User: The target is a transposase from Paenibacillaceae.

Target sequence: MDKQIASLLYGDQEKGYKSHPYTKILMSFPIMSESMACTLIGAIGDIERFSTYLELKKYLGVAAENKISGTSVYKSRQTYEGVRDTRRVLFLMTLLLISPKISENSFRVYYKRLVDRGMAKRKAIGHVCGKIAQVLYSCLKNNELYDPFKHATKMGVFLDGDKVKLKIPANVEDYERQADELANDNL

Starting minibinder: QSLFPLKTEKDLEILESQIELLEETIEEEEEAIENGEEDDPDAVESLKEFKDMLEYLRDDLKEYLRKNS

The two are predicted to dock like this:
Amino acid sequence: MDKQIASLLYGDQEKGYKSHPYTKILMSFPIMSESMACTLIGAIGDIERFSTYLELKKYLGVAAENKISGTSVYKSRQTYEGVRDTRRVLFLMTLLLISPKISENSFRVYYKRLVDRGMAKRKAIGHVCGKIAQVLYSCLKNNELYDPFKHATKMGVFLDGDKVKLKIPANVEDYERQADELANDNL
Amino acid sequence: QSLFPLKTEKDLEILESQIELLEETIEEEEEAIENGEEDDPDAVESLKEFKDMLEYLRDDLKEYLRKNS
Repeated sequence: MDKQIASLLYGDQEKGYKSHPYTKILMSFPIMSESMACTLIGAIGDIERFSTYLELKKYLGVAAENKISGTSVYKSRQTYEGVRDTRRVLFLMTLLLISPKISENSFRVYYKRLVDRGMAKRKAIGHVCGKIAQVLYSCLKNNELYDPFKHATKMGVFLDGDKVKLKIPANVEDYERQADELANDNL
Repeated sequence: QSLFPLKTEKDLEILESQIELLEETIEEEEEAIENGEEDDPDAVESLKEFKDMLEYLRDDLKEYLRKNS
């Protein structure tokens, strides 16, 4: 592991550097590496900069917005590169999490529901990417680890490795409403 | 390089599968544009950029696995 990455995430006890407050939270997510976590920390900085998820979403341009304004997005070359790299991290997480070859998870269930309802794959991928960012924001904002069972419960999702029977809403709008509430509430 | 979390042959299988998904998705979007069902001129370009990223990661992972086998 890169010495700079390890120092940022875990600190150095001999030199009195403490671990970053976001490390445990970020490393609790599925498909998260130390390198990816560093990229996210570098781009986001202090999560309190963003009073709402919508502010973070706009800053990162996650919801497939094509417009990058030179005045509204380019605060510096370093900031631009950090946002671009964060988009790549979020997109990579999305693609890996929706793969049928990876352990079942609430993000893949969400993707499948969107596609099964007839949503174009490109749009469904964008929605899942936005959902990952929303859950990240909520966990960081509220200083909470990602809990896959809590997330599954709020989504009305049953995970194969979880023998607990979940109450599943009767219709698609309830699933989407619960997902929006999860993005706006603590996990 | 800094985004390289993948180290196993299982991870390679996942990358190949998702490259195929992006290829299928690109074909769907190209058809949608031809049929007038998609009006976003950058939809396909964005998918191609991400496919290129996955192909780079796949090739990098193949080399990593070859060196460490």

All structures and binding effects here are computed predictions that only experiments could confirm. What does Leu6→Trp/Thr25→Val do in the binder?

Expert: The modelled interaction gets stronger, and both substitutions carry forward. In the first helix, Val25 rests against target Lys121 and Arg122 as threonine did, and trading a hydroxyl for a methyl may suit their hydrocarbon stems. Loop residue 6 loses its contact with target Leu96, while nearby Leu3 gains a backbone hydrogen bond to target Ser33. Neither substitution can be credited alone.

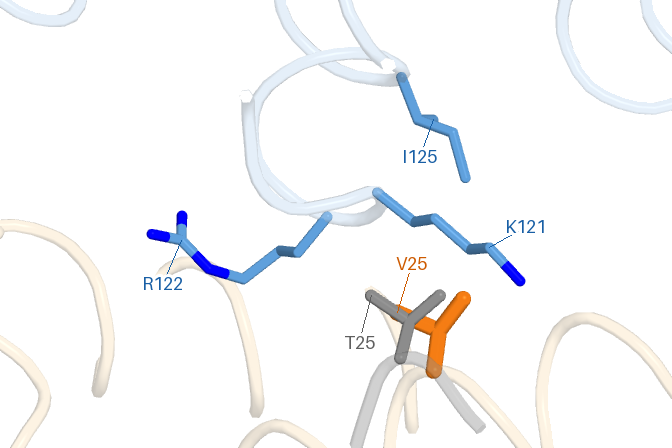
Thr25→Val, with the old side chain gray, the new one orange, and target Lys121, Arg122 and Ile125 blue. Dashes in these pictures mark polar contacts in a single prediction; only those that persist from model to model count as bonds in the text.

User: What about Leu21→Pro/Asp40→Asn?

Expert: This candidate's modelled interaction is far weaker. Leu21 had touched target Ile98, and loop residue Asp40 had formed a salt bridge with target Arg122. No reliable binding arrangement emerges, so the new contacts are unknown. Proline may disrupt the first helix, and asparagine lacks the charge for that bridge.

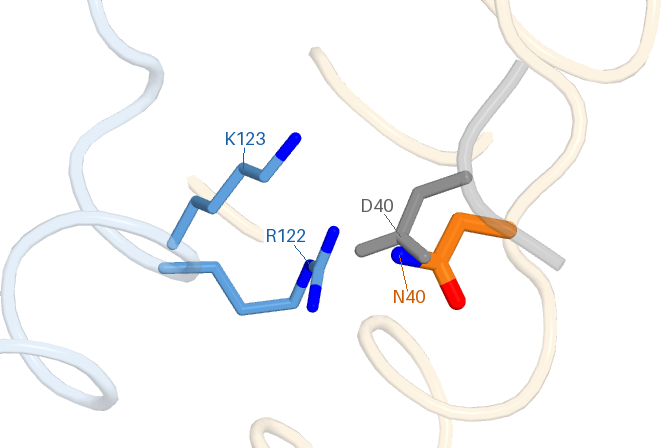
Asp40→Asn, overlaid on the earlier pose beside target Arg122 and Lys123.

User: How does Gln18→Leu/Leu21→Val fare?

Expert: It weakens the modelled interaction. Gln18, in the first helix, had hydrogen bonded to target Ser99 and the backbone of target Leu95. Leucine lies against the target's Leu95 and Leu96, but its side chain cannot make those bonds. The shorter Val21 only grazes target Leu95 and Ile98, and the binder shifts. Either loss could matter.

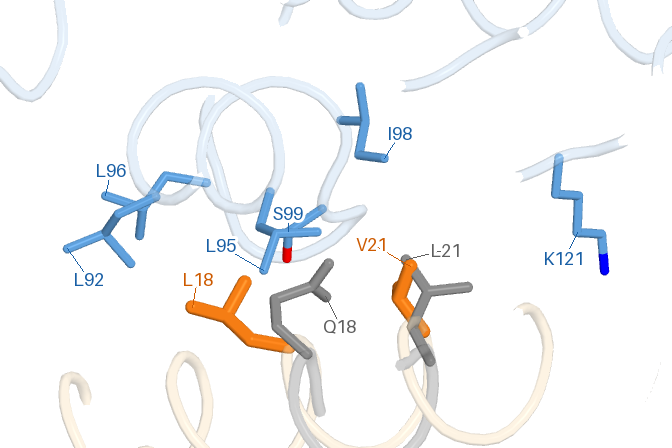
Gln18→Leu/Leu21→Val near target Leu95, Leu96, Ile98 and Ser99.

User: And Phe50→Leu/Tyr56→Arg?

Expert: The modelled interaction becomes much weaker. In the second helix, Phe50 had reached target Phe91, Arg122 and Ile125, whereas leucine meets Phe91 and Leu95. Tyr56 had leaned on target Arg88, but arginine finds no lasting partner. Lost aromatic surface and repulsion between like charges are both plausible causes.

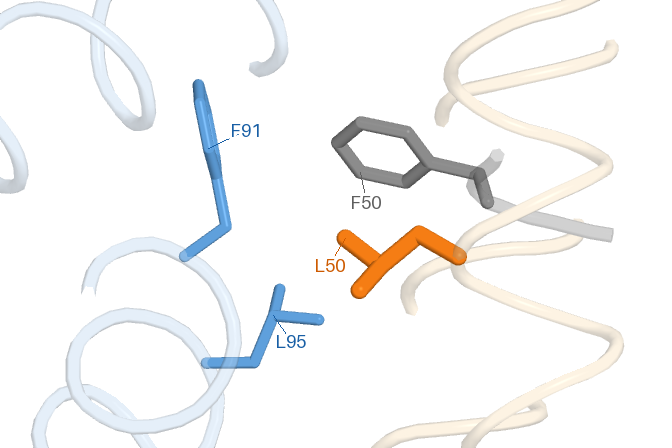
Phe50→Leu beside target Phe91 and Leu95, with the old binder overlaid on the new pose.

User: What happens with Leu3→Asp/Val25→Ile?

Expert: The modelled interaction stays about the same, so neither is kept. The binder shifts, and residue 3 leaves the target's Ser33, Ser35, Arg88 and Val89 for contact with its Ile102, a hydrogen bond to Ser103 and a salt bridge with Lys165. Ile25 keeps valine's partners. The new polar contacts may offset the lost packing.

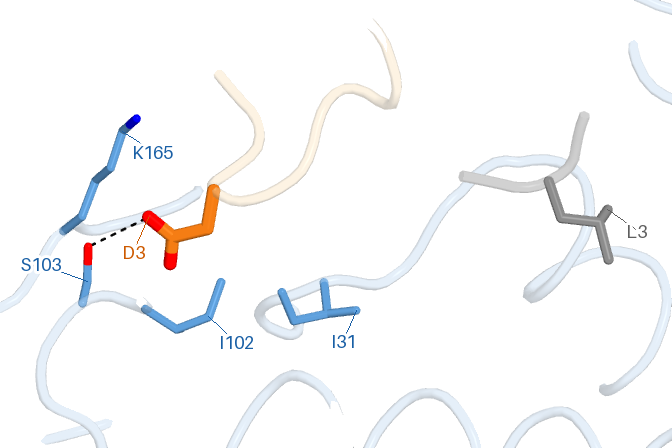
Leu3→Asp near target Ile102, Ser103 and Lys165, with the old binder placed on the new pose.

User: What does Glu49→Asp/Phe50→Ile do?

Expert: It leaves the modelled interaction far weaker. In the second helix, residue 49 loses its salt bridge with target Arg87, and Ile50 retains only target Phe91 among the ring's former partners. The binder also moves. Both candidates that replace Phe50 fare badly, suggesting the ring matters, though neither changes it alone.

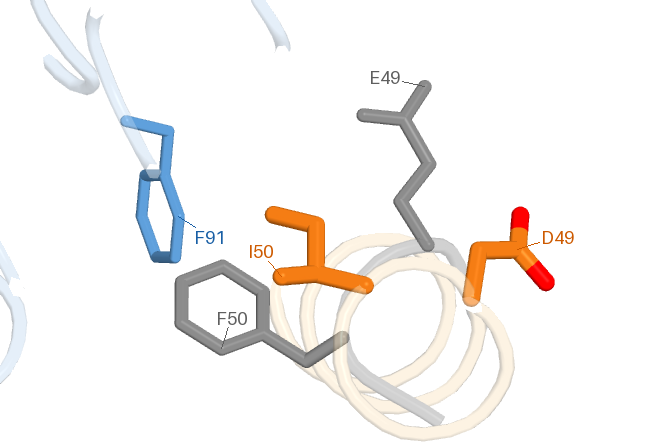
Glu49→Asp/Phe50→Ile by target Phe91, with the old binder overlaid on the new pose.

User: How about Leu57→Val?

Expert: A much weaker modelled interaction results. Leu57, in the second helix, had only brushed target Leu92 and Leu95, and valine makes no consistent contact as the binder shifts. So small a loss hardly explains the outcome. Valine, shorter and less suited to helices, may disturb the binder's own structure.

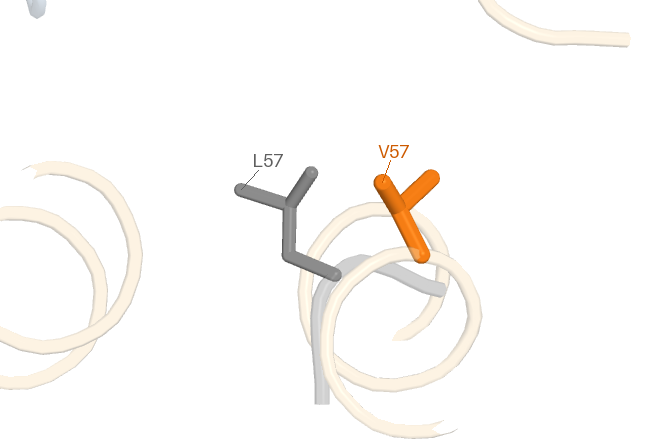
Leu57→Val, with the old binder on the new pose and no target residue near enough to draw.

User: And Val25→Leu/Ala43→Met?

Expert: The modelled interaction weakens greatly. Val25 had sat against target Lys121 and Arg122, with loop residue Ala43 just reaching that arginine. The candidate cannot be placed on the target with confidence, so crowding by the larger side chains is only a guess.

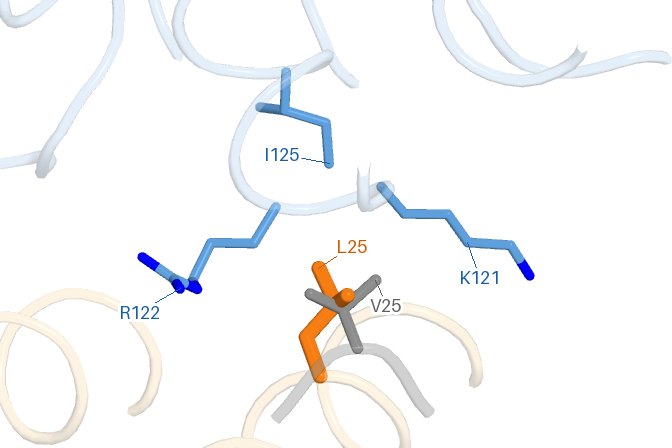
Val25→Leu with target Lys121, Arg122 and Ile125.

User: What comes of Glu13→Arg/Ile14→Asn?

Expert: Here too the modelled interaction is far weaker. In the first helix, Glu13 had skimmed target Lys101 and Ile14 had packed against target Ile102. No dependable pose is predicted afterward. Arginine may repel the lysine, while polar asparagine may spoil a hydrophobic contact.

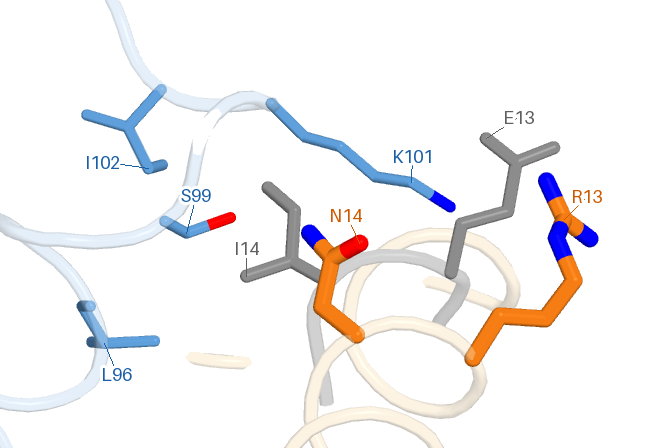
Glu13→Arg/Ile14→Asn, overlaid on the earlier pose near target Lys101 and Ile102.

User: What about Glu49→Asp alone?

Expert: The modelled interaction strengthens, and Asp49 joins Trp6 and Val25 in the best design so far. Aspartate keeps the salt bridge with target Arg87. A shorter acid may give up less flexibility to form it, although the contacts reveal no clear gain. This points to Phe50→Ile, alone or in combination, as the trouble in the earlier pair.

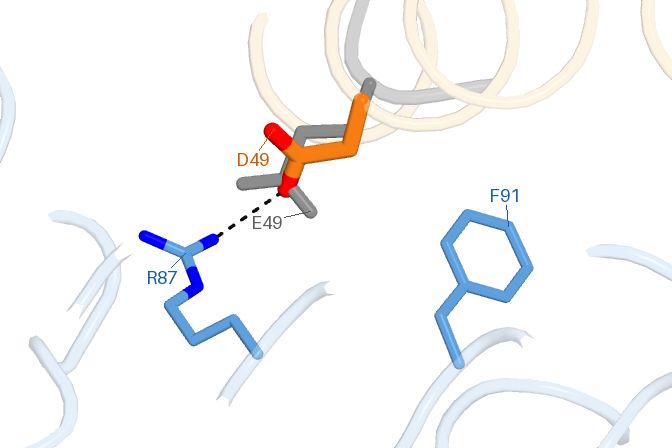
Glu49→Asp beside target Arg87 and Phe91.

User: How does Glu38→Asn fare?

Expert: It makes the modelled interaction weaker. This loop glutamate had formed a salt bridge with target Arg122, which the shorter, neutral asparagine scarcely reaches. Losing that charge pair with nothing in return is the likely cause.

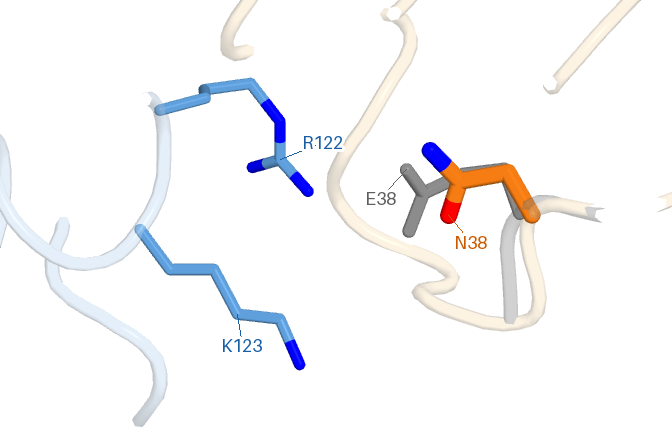
Glu38→Asn near target Arg122 and Lys123.

User: And Ser17→Asn/Glu45→Phe?

Expert: The modelled interaction is essentially unchanged, and the pair is dropped. Asn17, in the first helix, touches target Lys101 as serine did. Loop residue 45 goes from grazing target Lys67 to nestling among the target's Arg87, Phe91, Ile125, Gly126 and Cys129, with a backbone hydrogen bond to its Arg122. However, binder Glu38, Asp40 and Ser46 lose their polar links to Arg122, perhaps cancelling the gain.

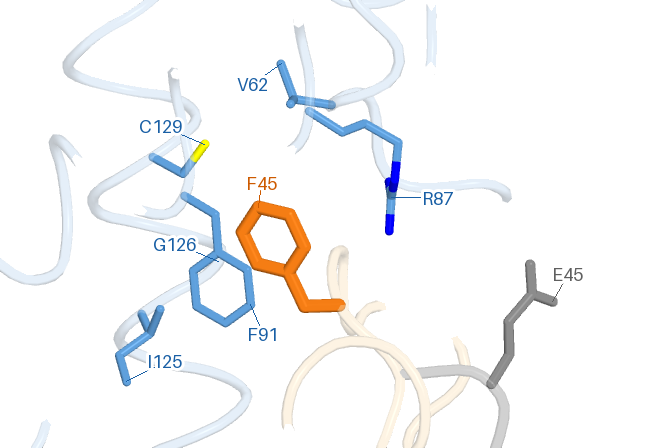
Glu45→Phe among target Arg87, Phe91, Ile125 and Cys129, with the old binder on the new pose.

User: What does Glu29→Ser/Tyr56→Thr do?

Expert: It leaves the modelled interaction about level, so neither carries forward. Ser29, in the first helix, gives up glutamate's salt bridge with target Arg122. Thr56 replaces tyrosine's packing against target Arg88 with a hydrogen bond. The effects may balance, or both may be small.

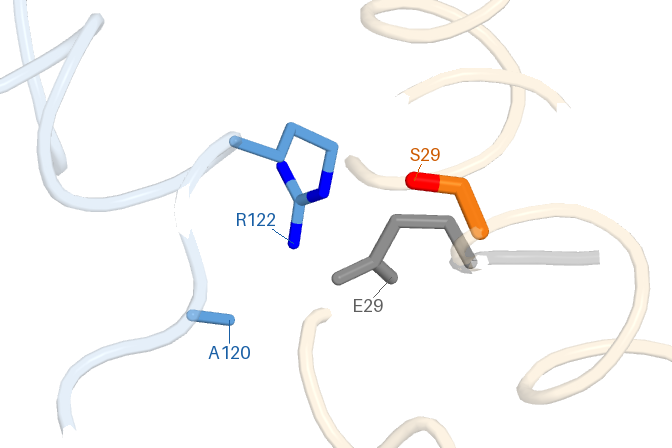
Glu29→Ser beside target Ala120 and Arg122.

User: How about Glu29→Gln/Met53→Leu?

Expert: Again the modelled interaction holds steady, and the best design so far stands. Gln29 still touches target Arg122, without the salt bridge. In the second helix, Leu53 keeps methionine's hydrophobic partners, target Phe91, Leu92 and Leu95, but loses target Arg88, which now pairs with binder Asp52. The charge at position 29 appears dispensable.

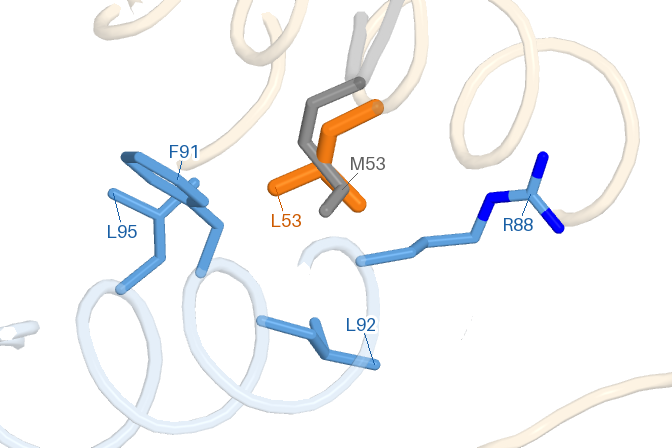
Met53→Leu with target Arg88, Phe91, Leu92 and Leu95.

User: What happens with Leu21→Phe/Glu45→Phe?

Expert: The modelled interaction gets stronger, and both substitutions are kept. Leu21 had been making only glancing contacts, whereas the larger Phe21 settles against target Leu95, Ile98 and Ile125. Phe45 again fills the site around target Phe91 and Cys129, and binder Glu38 again loses its bridge to target Arg122. Since Phe45 brings no net gain alongside Asn17, Phe21 may make the difference, but the rings could also work together.

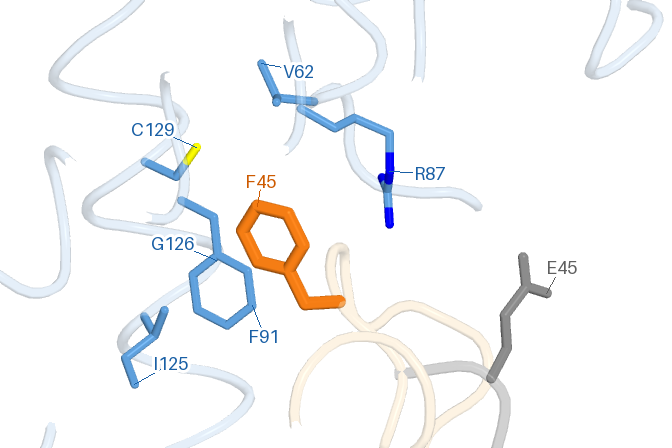
Glu45→Phe near target Val62, Phe91, Gly126 and Cys129, with the old binder overlaid on the new pose.

User: And Asp52→Gln?

Expert: The modelled interaction turns far weaker. Neither side chain at this second-helix position holds a steady target contact, so direct contacts don't explain it. The binder shifts, with Leu3 leaving target Arg88 and Phe4 leaving target Ile31 and Leu96. The acid may help orient the binder toward a positively charged surface.

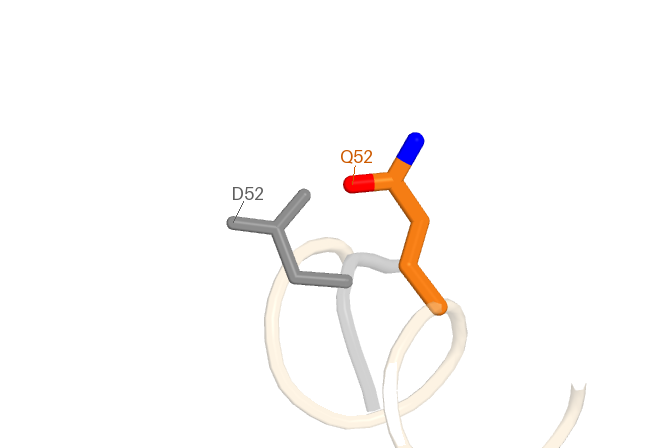
Asp52→Gln, with the old binder on the new pose and no target residue close enough to show.

User: What does Glu13→Val do?

Expert: There is no appreciable change in the modelled interaction, so Glu13 stays. Valine sits more fully against target Lys101, while binder Gln18 loses its packing against target Ser99. Position 13 seems not to require an acid.

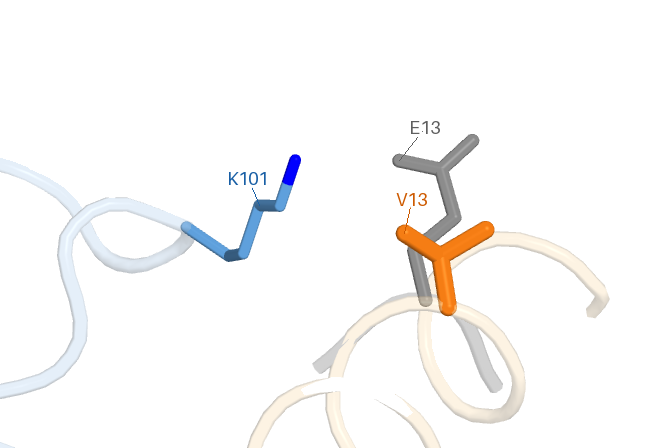
Glu13→Val beside target Lys101.

User: Which design is best overall, and what does this target want from a binder?

Expert: The best carries Leu6→Trp/Leu21→Phe/Thr25→Val/Glu45→Phe/Glu49→Asp. Its modelled interaction is far stronger than the starting design's, and its interface is confidently predicted.

Final sequence: QSLFPWKTEKDLEILESQIEFLEEVIEEEEEAIENGEEDDPDAVFSLKDFKDMLEYLRDDLKEYLRKNS

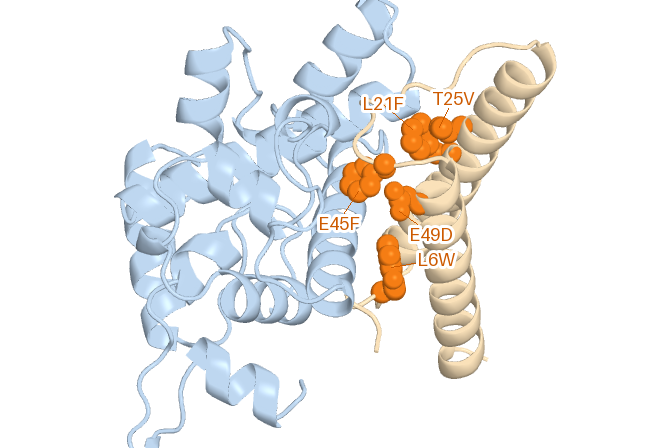
The whole final complex, with the target pale blue, the binder pale orange and side chains that differ from the start as orange spheres.

The predictions favor broad hydrophobic coverage of the target's Phe91, Leu92, Leu95, Ile98 and Ile125. The binder supplies it with aromatic rings at 21, 45 and 50, supported by Leu22 and Met53, where leucine also seems tolerated. Its Gln18 adds hydrogen bonds to target Leu95 and Ser99, and its Leu3, Phe4 and Trp6 extend the nonpolar contact. Valine suits position 25, and isoleucine appears acceptable there.

Around this patch, the predictions favor acids facing the target's basic residues: binder Asp49 with Arg87, Glu28 with Lys121, and loop residues Asp39 and Asp40 with Arg122 and Lys123. Glu29 looks replaceable.

They disfavor Glu38→Asn, Asp52→Gln and Leu57→Val, even though the latter two positions make little direct contact. With less certainty, because the substitutions come in pairs, they also argue against aliphatic replacements for Phe50, leucine at 18 or 25, proline or valine at 21, and asparagine in place of Ile14.